# Interface substitutions in a minibinder against an actinomycete metallopeptidase

The target is a metallopeptidase from Actinomycetes.

Target sequence: MGFSALEMWSTELGITVSVAPEPQNSDYESGLAQVEGHEWHVRTGRNTPSKPGAFVAFWQRGVGGQTQPFSDDGMNAGLLVFVRNDVRRGLFRFSAGHLAELGITAADGQPGKRGFRVYPSWCEGLNSQARAMQRAQSSAFEEY

Starting binder sequence: MRRIRRRIRRFIRRMRRRLRRLRRRPGITEADFIAAALTEYLAGDFGDDESSSDFTDDDQKLFESLLKKEFGLD

Structure prediction before any mutation:
Amino acid sequence: MGFSALEMWSTELGITVSVAPEPQNSDYESGLAQVEGHEWHVRTGRNTPSKPGAFVAFWQRGVGGQTQPFSDDGMNAGLLVFVRNDVRRGLFRFSAGHLAELGITAADGQPGKRGFRVYPSWCEGLNSQARAMQRAQSSAFEEY
Amino acid sequence: MRRIRRRIRRFIRRMRRRLRRLRRRPGITEADFIAAALTEYLAGDFGDDESSSDFTDDDQKLFESLLKKEFGLD
Repeated sequence: MGFSALEMWSTELGITVSVAPEPQNSDYESGLAQVEGHEWHVRTGRNTPSKPGAFVAFWQRGVGGQTQPFSDDGMNAGLLVFVRNDVRRGLFRFSAGHLAELGITAADGQPGKRGFRVYPSWCEGLNSQARAMQRAQSSAFEEY
Repeated sequence: MRRIRRRIRRFIRRMRRRLRRLRRRPGITEADFIAAALTEYLAGDFGDDESSSDFTDDDQKLFESLLKKEFGLD
């Protein structure tokens, strides 16, 4: 399994990273990365033809083998999501707190999600709900 | 609830060949098949365009039951 986006990004920043593949969500280049002394989940979003942005699978295996969201209280530093289109590339750095704000991780009062869409700055023509989500994600996003 | 059942049935119908191929993959477990199918459903566009924020645990149980019935898993 390759992590070419993570490797390119780390090279451009001049930092050393290490990554181990995760067993779930493999179609999304899933891994656990050590970045500057902190452990991050890593995914590469999948562009889909009929919807703007990219989809990210982000679930873990439950006791009975079923899918379930990640828990907020067990979250490490957060989640790195790499995205690209034909000519641009970017990264979302979602801290654990940001994931909780977005309702992605499970906690008291919120069930969490098994996957979600991300909307890089280059997404245009979004409906009002997607545009609100793009704004809610924007502080995590940077092109590189 | 009635609306999401319809969306799931549409997904299964349109993806039947792809799902059947996935199910026959060597070494795949029932849990892995269900998880992969669910991930494709969540990534896809089978109905009203609402973010994944409306997909509940009850919706997942329904998805699993309909998938198992269609492919003879239980």

All structures and binding changes described here are computational predictions rather than measurements.

## A35M+E40Q+S52E

Computed against the starting design, which is the first baseline, A35M+E40Q+S52E is negative for binding. In binder helix 2, M35 extends the alanine's contact with target W59 to Q66 and T67, while Q40 gives up a salt bridge to target R46. The loop residue E52 hydrogen-bonds to target Q129, whereas the serine bonded to the G115 backbone. Binder A31 also loses its backbone hydrogen bond to target R61. No single substitution can be blamed, and none is kept.

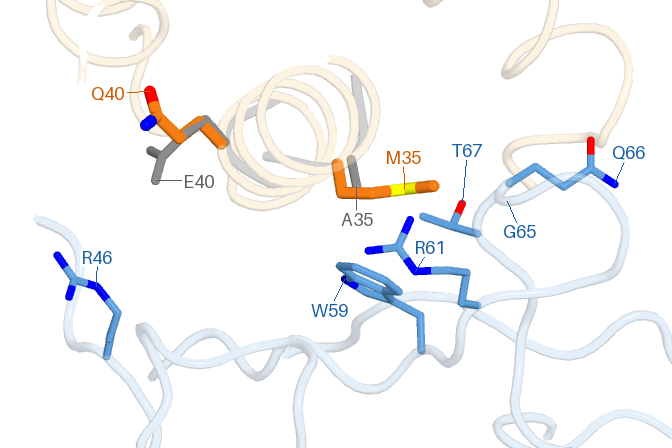
A35M and E40Q near target R46, W59, Q66 and T67, with old side chains in gray, new ones in orange and target residues in blue. In every panel, a dashed line is a polar contact in that particular model; the description keeps to bonds found in a majority of the models.

## A35Q

Introducing A35Q alone is predicted to lower binding. The glutamine still rests against target W59 and adds hydrogen bonds to R61 and the G65 backbone, but the bond from the binder's A31 backbone to target R61 again disappears. A small residue at position 35 probably lets helix 2 sit close to the target, an advantage that extra polar contacts do not replace. The baseline stands.

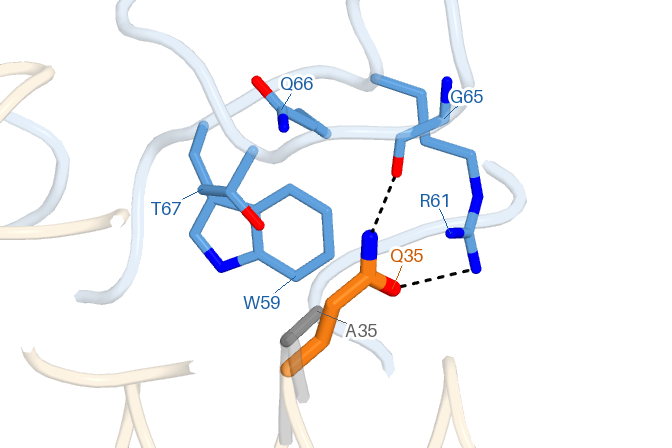
A35Q beside target W59, R61 and G65.

## A31R+L42F+D45A

According to the prediction, the A31R+L42F+D45A candidate binds worse than the baseline, and it is set aside. On helix 2, R31 retains the backbone bond to target R61 but brings a positive charge beside it, and F42 reaches target R114 as well as F55. In the following loop, A45 loses most of the aspartate's contact with target K51. Charge repulsion and the loss of an acidic group near a lysine are both plausible costs.

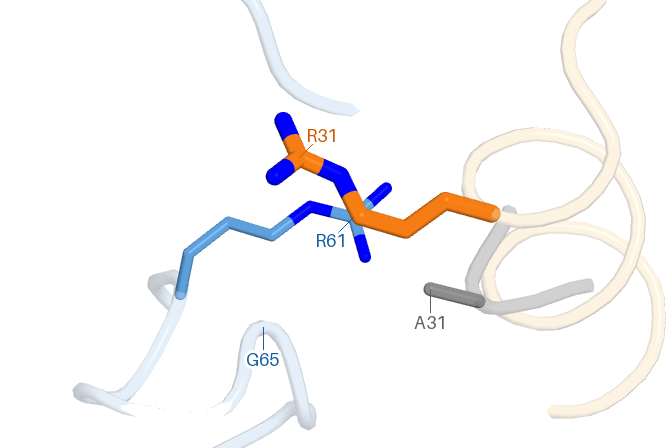
A31R with target R61 and G65.

## E50G

Once E50G is in the sequence, predicted affinity is essentially unchanged. This binder loop glutamate only grazes target Q129, and the glycine has no lasting contact, so the side chain appears to contribute little. The baseline keeps E50.

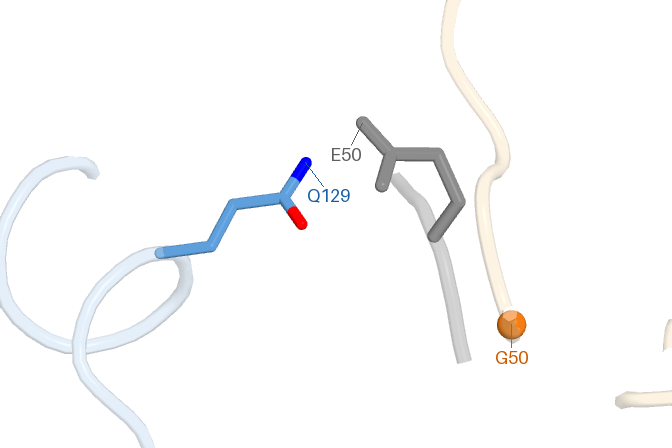
E50G and target Q129.

## E40W+S53D

With E40W+S53D in place, modelled binding is stronger than for the baseline, and this candidate replaces it. In the binder loop, S53 only brushed target K113, whereas D53 hydrogen-bonds to target Q129. On helix 2, W40 finds no steady partner, giving up the salt bridge to target R46 but also removing a negative charge from beside target D27. The gain could come from the new bond, the relieved repulsion or both.

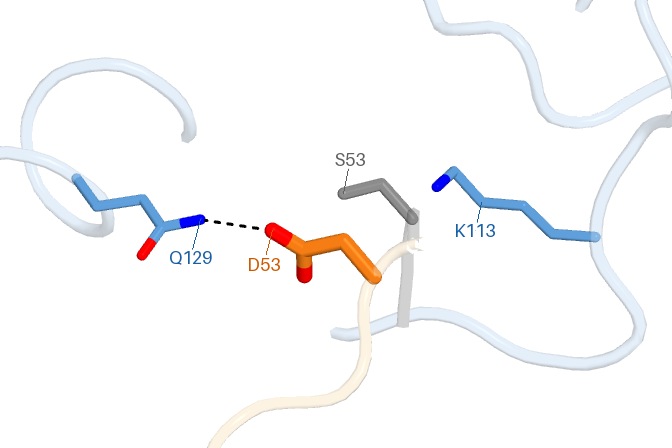
S53D with target K113 and Q129.

## L38V+L42I+G44H

Relative to the new baseline, the computed effect of L38V+L42I+G44H on binding is negative. On helix 2, the shorter V38 scarcely reaches target T67, while I42 preserves the leucine's contacts with target F55 and R114. The loop residue H44 gains contact with target T48 and a backbone bond to K51, but binder Q60 loses its bond to the target T67 backbone. Poorer packing at position 38 is one possible cause, and all three substitutions are dropped.

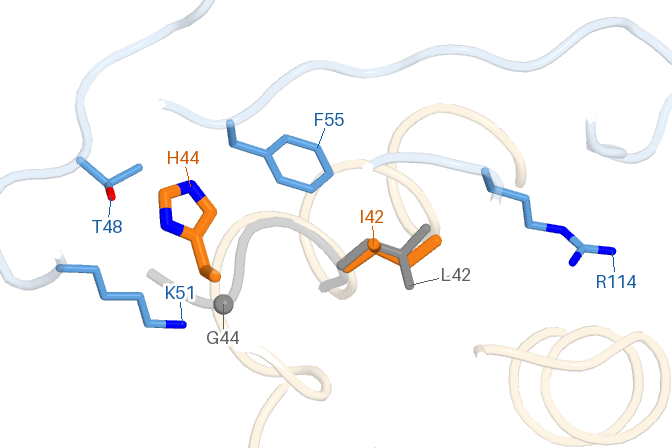
L42I and G44H among target T48, K51, F55 and R114.

## L38W+Q60E

Introducing L38W+Q60E is expected to lower binding, so the baseline is retained. Binder W38 lies against target R114 as well as T67. On helix 3, E60 keeps the glutamine's hydrogen bonds to target T67 and turns its bond with R114 into a salt bridge. These contacts look favorable and do not explain the decline.

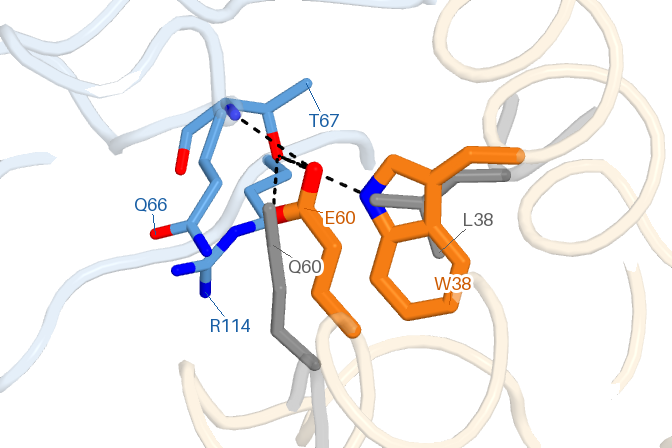
L38W and Q60E with target Q66, T67 and R114.

## A31Q+A35H+D49Q

The prediction has the A31Q+A35H+D49Q candidate binding far worse than the baseline. Binder Q31 exchanges the alanine's backbone bond for side-chain bonds to target R61 and the G65 backbone. Binder H35 stays on target W59 and adds bonds to R61 and T67, while loop position 49, previously free, just skims target K51. Enlarging two alanines a helical turn apart may disturb the seating of helix 2 despite the added bonds. The candidate is discarded.

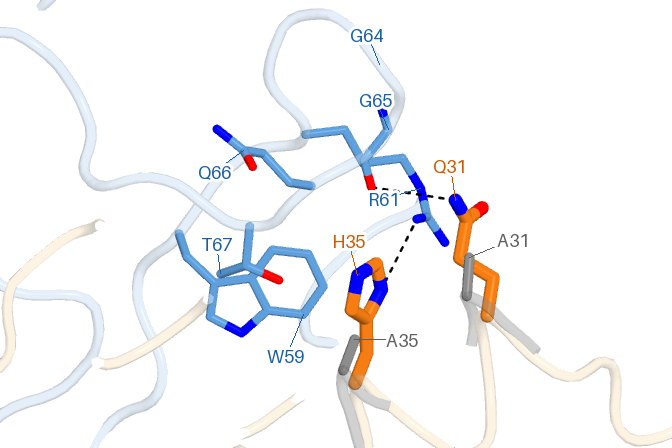
A31Q and A35H near target W59, R61, G65 and T67.

## L38M

Once L38M is in the sequence, computed affinity is higher, and the candidate becomes the baseline. The leucine contacted only target T67, whereas the methionine spans W59, T67 and R114. Binder E50 gains a backbone bond to target K51, although binder Q60 loses its bond to the target T67 backbone. The improvement belongs to this one substitution, probably because a flexible, unbranched side chain can fit between the tryptophan ring and the nonpolar parts of its neighbors.

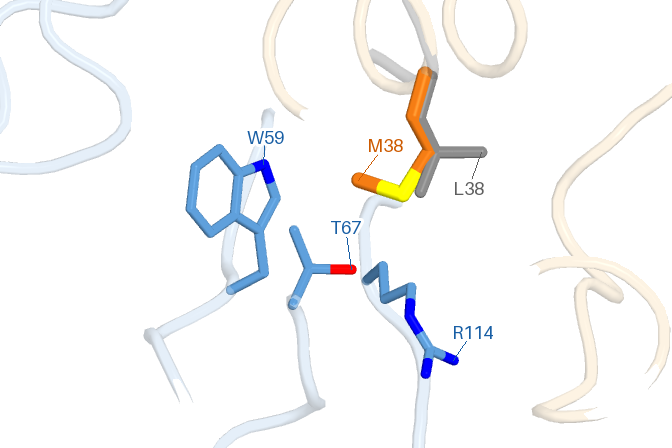
L38M with target W59, T67 and R114.

## D45S+T56V

With D45S+T56V in place, predicted binding is weaker than for the baseline, and neither loop substitution is kept. Binder S45 loses the aspartate's contact with target T48, and the backbone bond from binder E50 to target K51 also goes. Binder position 56 remains at the fringe of target R114. The contact changes point toward position 45, though this pair does not isolate it.

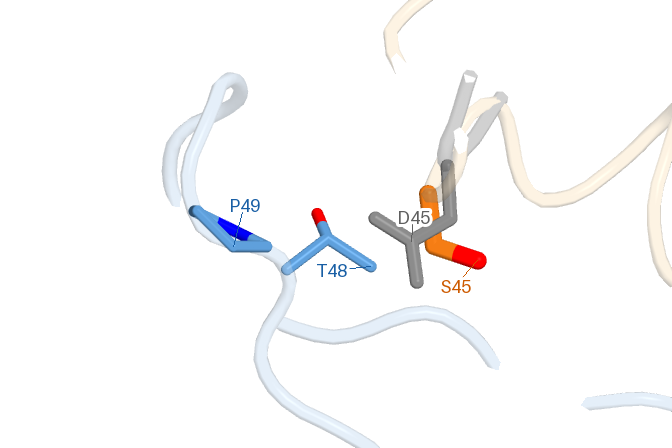
D45S beside target T48 and P49.

## A35L+G44K+D57N

A35L+G44K+D57N leaves the binder's predicted hold on the target far looser, and the baseline stays. The candidate cannot be placed reliably on the target, so its new contacts are unknown. In the baseline, binder A35 sits on target W59, G44 lightly touches target S50 and K51, and D57 on helix 3 forms a salt bridge with target R114. Crowding at 35, a lysine near another lysine and removal of the bridging charge could each contribute.

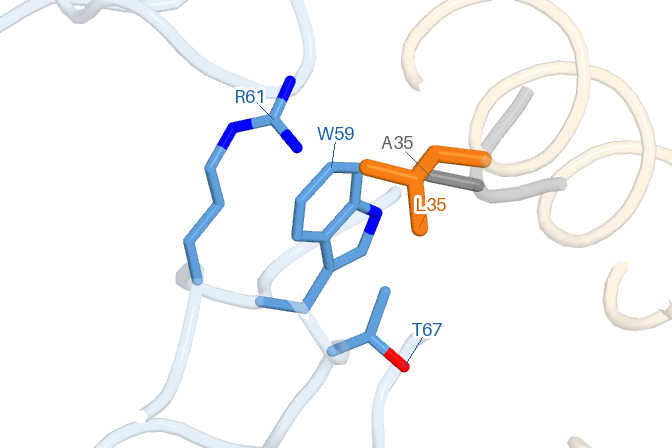
A35L with target W59, R61 and T67.

## A31D+A35W

Computed against the baseline, A31D+A35W is strongly negative for binding and is rejected. Binder D31 contacts target Q66 and the T67 backbone in place of R61, while binder W35 leaves target W59 for T67 and R114. Binder M38 also loses target W59, and binder F55 loses its backbone bond to target R114. This widespread change of partners suggests that the bulky indole displaces helix 2.

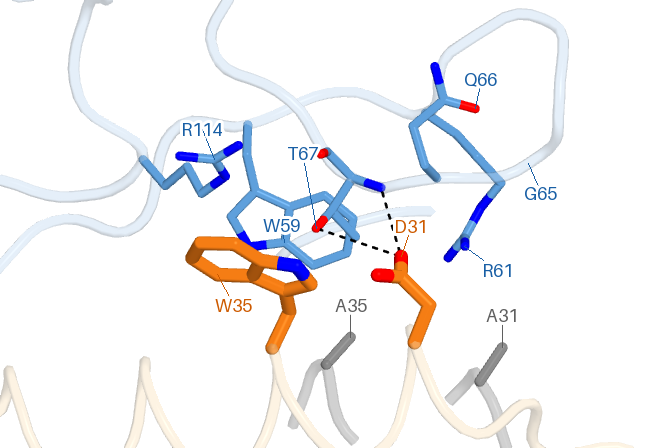
A31D and A35W among target W59, R61, Q66, T67 and R114.

## A35R+F55L

Introducing A35R+F55L lowers modelled binding, leaving the baseline in place. Binder R35 adds contacts with target R61, T67 and the G65 backbone, but sets its charge next to that of R61. Binder A31 loses its bond to target R61, and M38 again parts from target W59. In the binder loop, L55 keeps the backbone bond to target R114 without the phenylalanine's packing. Crowding, repulsion and the missing aromatic ring are all possible causes.

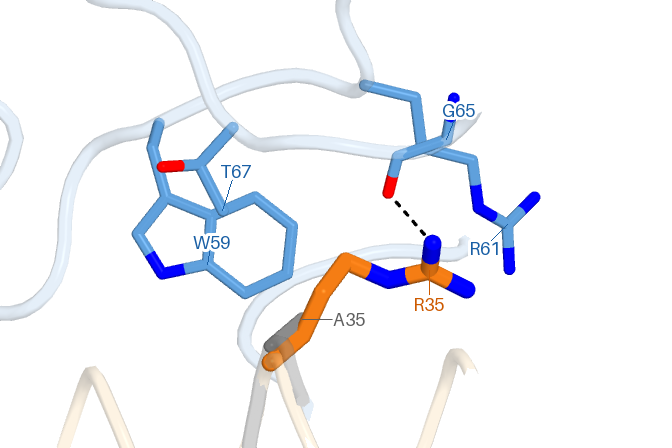
A35R near target W59, R61, G65 and T67.

## D32K+D53L

According to the prediction, the D32K+D53L candidate binds worse than the baseline, and it is not carried forward. Reversing the charge at position 32 of helix 2 removes a salt bridge to target R61 and supplies no replacement. Binder D53 only grazes target K113 in this baseline, and L53 makes similarly faint contacts with target F55, K113, G115 and F116. The lost salt bridge seems the likelier cost.

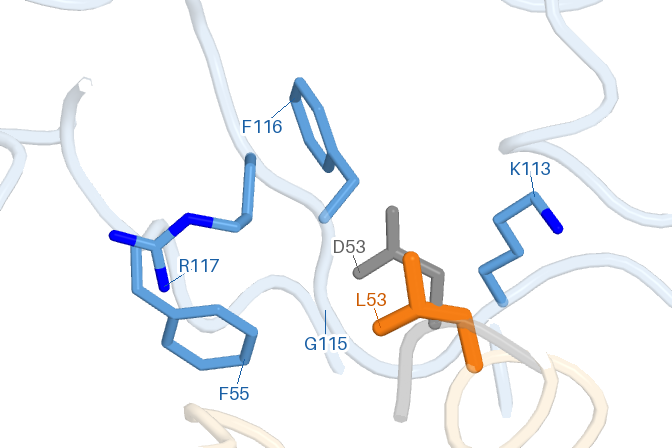
D53L with target F55, K113, G115 and F116.

## A31I+M38S+L42A

Once A31I+M38S+L42A is in the sequence, expected affinity is far lower, and the baseline is unchanged. Binder I31 touches target G65 but lacks the backbone bond to R61. Binder S38 makes none of the methionine's contacts with target W59, T67 and R114, and A42 keeps target F55 while losing R114. Shortening these two side chains probably strips much of the hydrophobic surface that helix 2 presents.

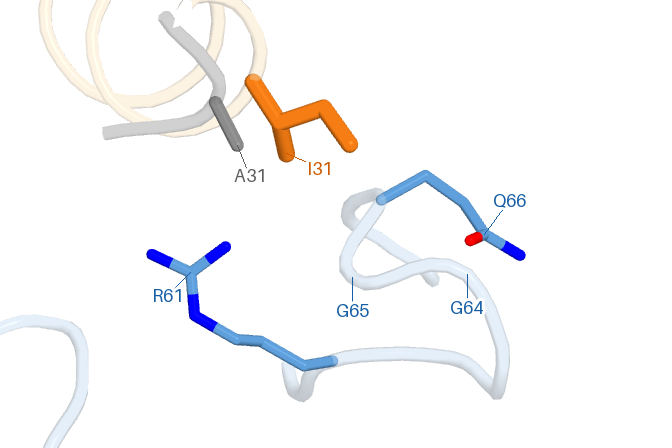
A31I beside target R61, G64, G65 and Q66.

## A31E+W40L+E64T

With A31E+W40L+E64T in place, predicted binding is stronger, and all three substitutions enter the baseline. Binder E31 keeps the backbone bond to target R61, and its charge may complement that arginine, although no salt bridge appears. Neither position 40 nor position 64, on helix 3, has a steady target contact before or after. Elsewhere, binder R25 gains a salt bridge to target D27 and binder Q60 regains the target T67 backbone, while binder R18 approaches the like-charged target R46. The benefit may be indirect and cannot be assigned to one substitution.

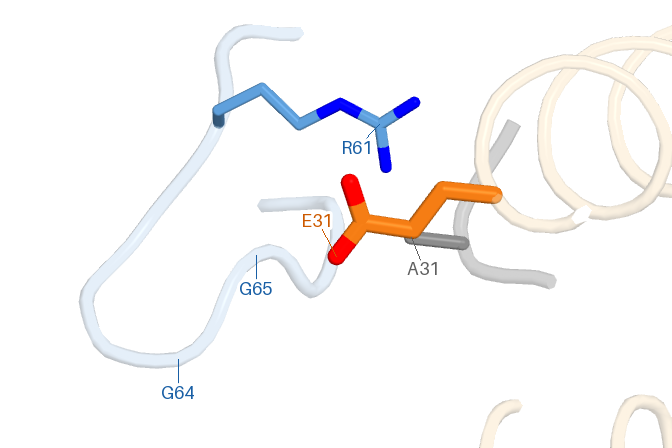
A31E with target R61, G64 and G65.

## D45N+F46Y

D45N+F46Y loosens the binder's modelled hold relative to this baseline and is not adopted. Here binder D45 lies against target T48 and hydrogen-bonds to the side chain and backbone of S50, whereas N45 merely brushes target K51. The adjacent loop residue, which hardly touched target S50 as phenylalanine, settles as Y46 against target F55, G115 and F116. Binder R25 loses its bridge to target D27. The loop appears to rearrange, with new contacts that fail to offset those lost.

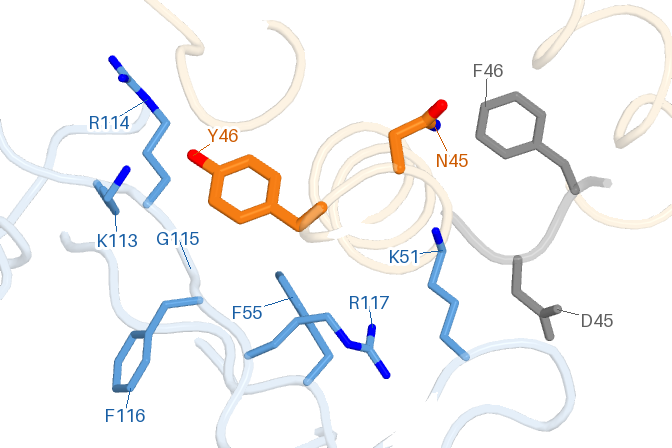
D45N and F46Y near target K51, F55, G115 and F116, with the old binder laid onto the new pose.

## R18K+T39D

Computed against the baseline, R18K+T39D is flat for binding, so the baseline is retained. On helix 1, K18 no longer sits close to target R46. On helix 2, D39 reproduces the threonine's packing against target Y28 and its hydrogen bond to W59. Either oxygen-bearing side chain seems able to serve there, although opposing effects of the two substitutions cannot be excluded.

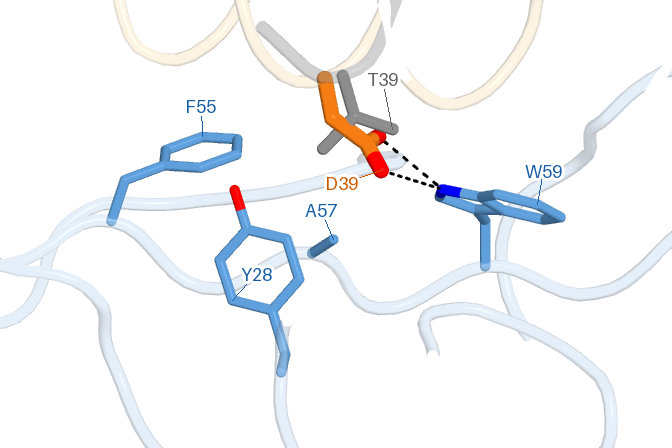
T39D with target Y28, F55, A57 and W59.

## The final design: A31E+L38M+E40L+S53D+E64T

The best design is the baseline established by A31E+W40L+E64T, which also carries the earlier S53D and L38M. It is predicted to bind far better than the starting design, and its interface is modelled with confidence.

Final binder sequence: MRRIRRRIRRFIRRMRRRLRRLRRRPGITEEDFIAAAMTLYLAGDFGDDESSDDFTDDDQKLFTSLLKKEFGLD

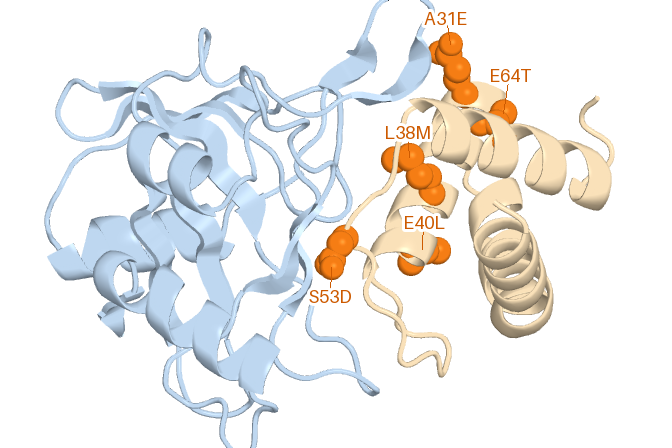
The final complex, with the target in pale blue, the binder in pale orange and the side chains that differ from the start as orange spheres.

## What the predictions favor against this target

The predictions favor a binder whose helix 2 fits closely against target W59, F55 and Y28. Binder position 35 is best left as alanine: every candidate with a larger residue fares worse, although only A35Q isolates the effect. Position 38 favors methionine, the one individually demonstrated predicted gain, while valine, serine and tryptophan occur only in poorer combinations. Position 39 appears to accept threonine or aspartate as a hydrogen-bond partner for target W59. Binder L42 and A43 supply nonpolar contact with target F55, and the A43 backbone bonds to target R117.

Around this core, the favored residues are mostly acidic or polar. Binder D32 and D57 pair with target R61 and R114, respectively, and alanine or glutamate at position 31 preserves the backbone bond to target R61. Binder D45 engages target T48 and S50, Q60 bonds to target T67, and the binder's own F55 lays an aromatic ring against target R114. Binder positions 40, 50 and 64 seem to need no steady side-chain contact.

The changes to avoid, inferred largely from combined substitutions, are bulk at 35, truncation at 38 and 42, positive charge near target R61, and replacement of the aspartates at 32, 45 and 57. Added contacts alone are a poor guide, since several candidates gain hydrogen bonds or packing and still lose predicted affinity.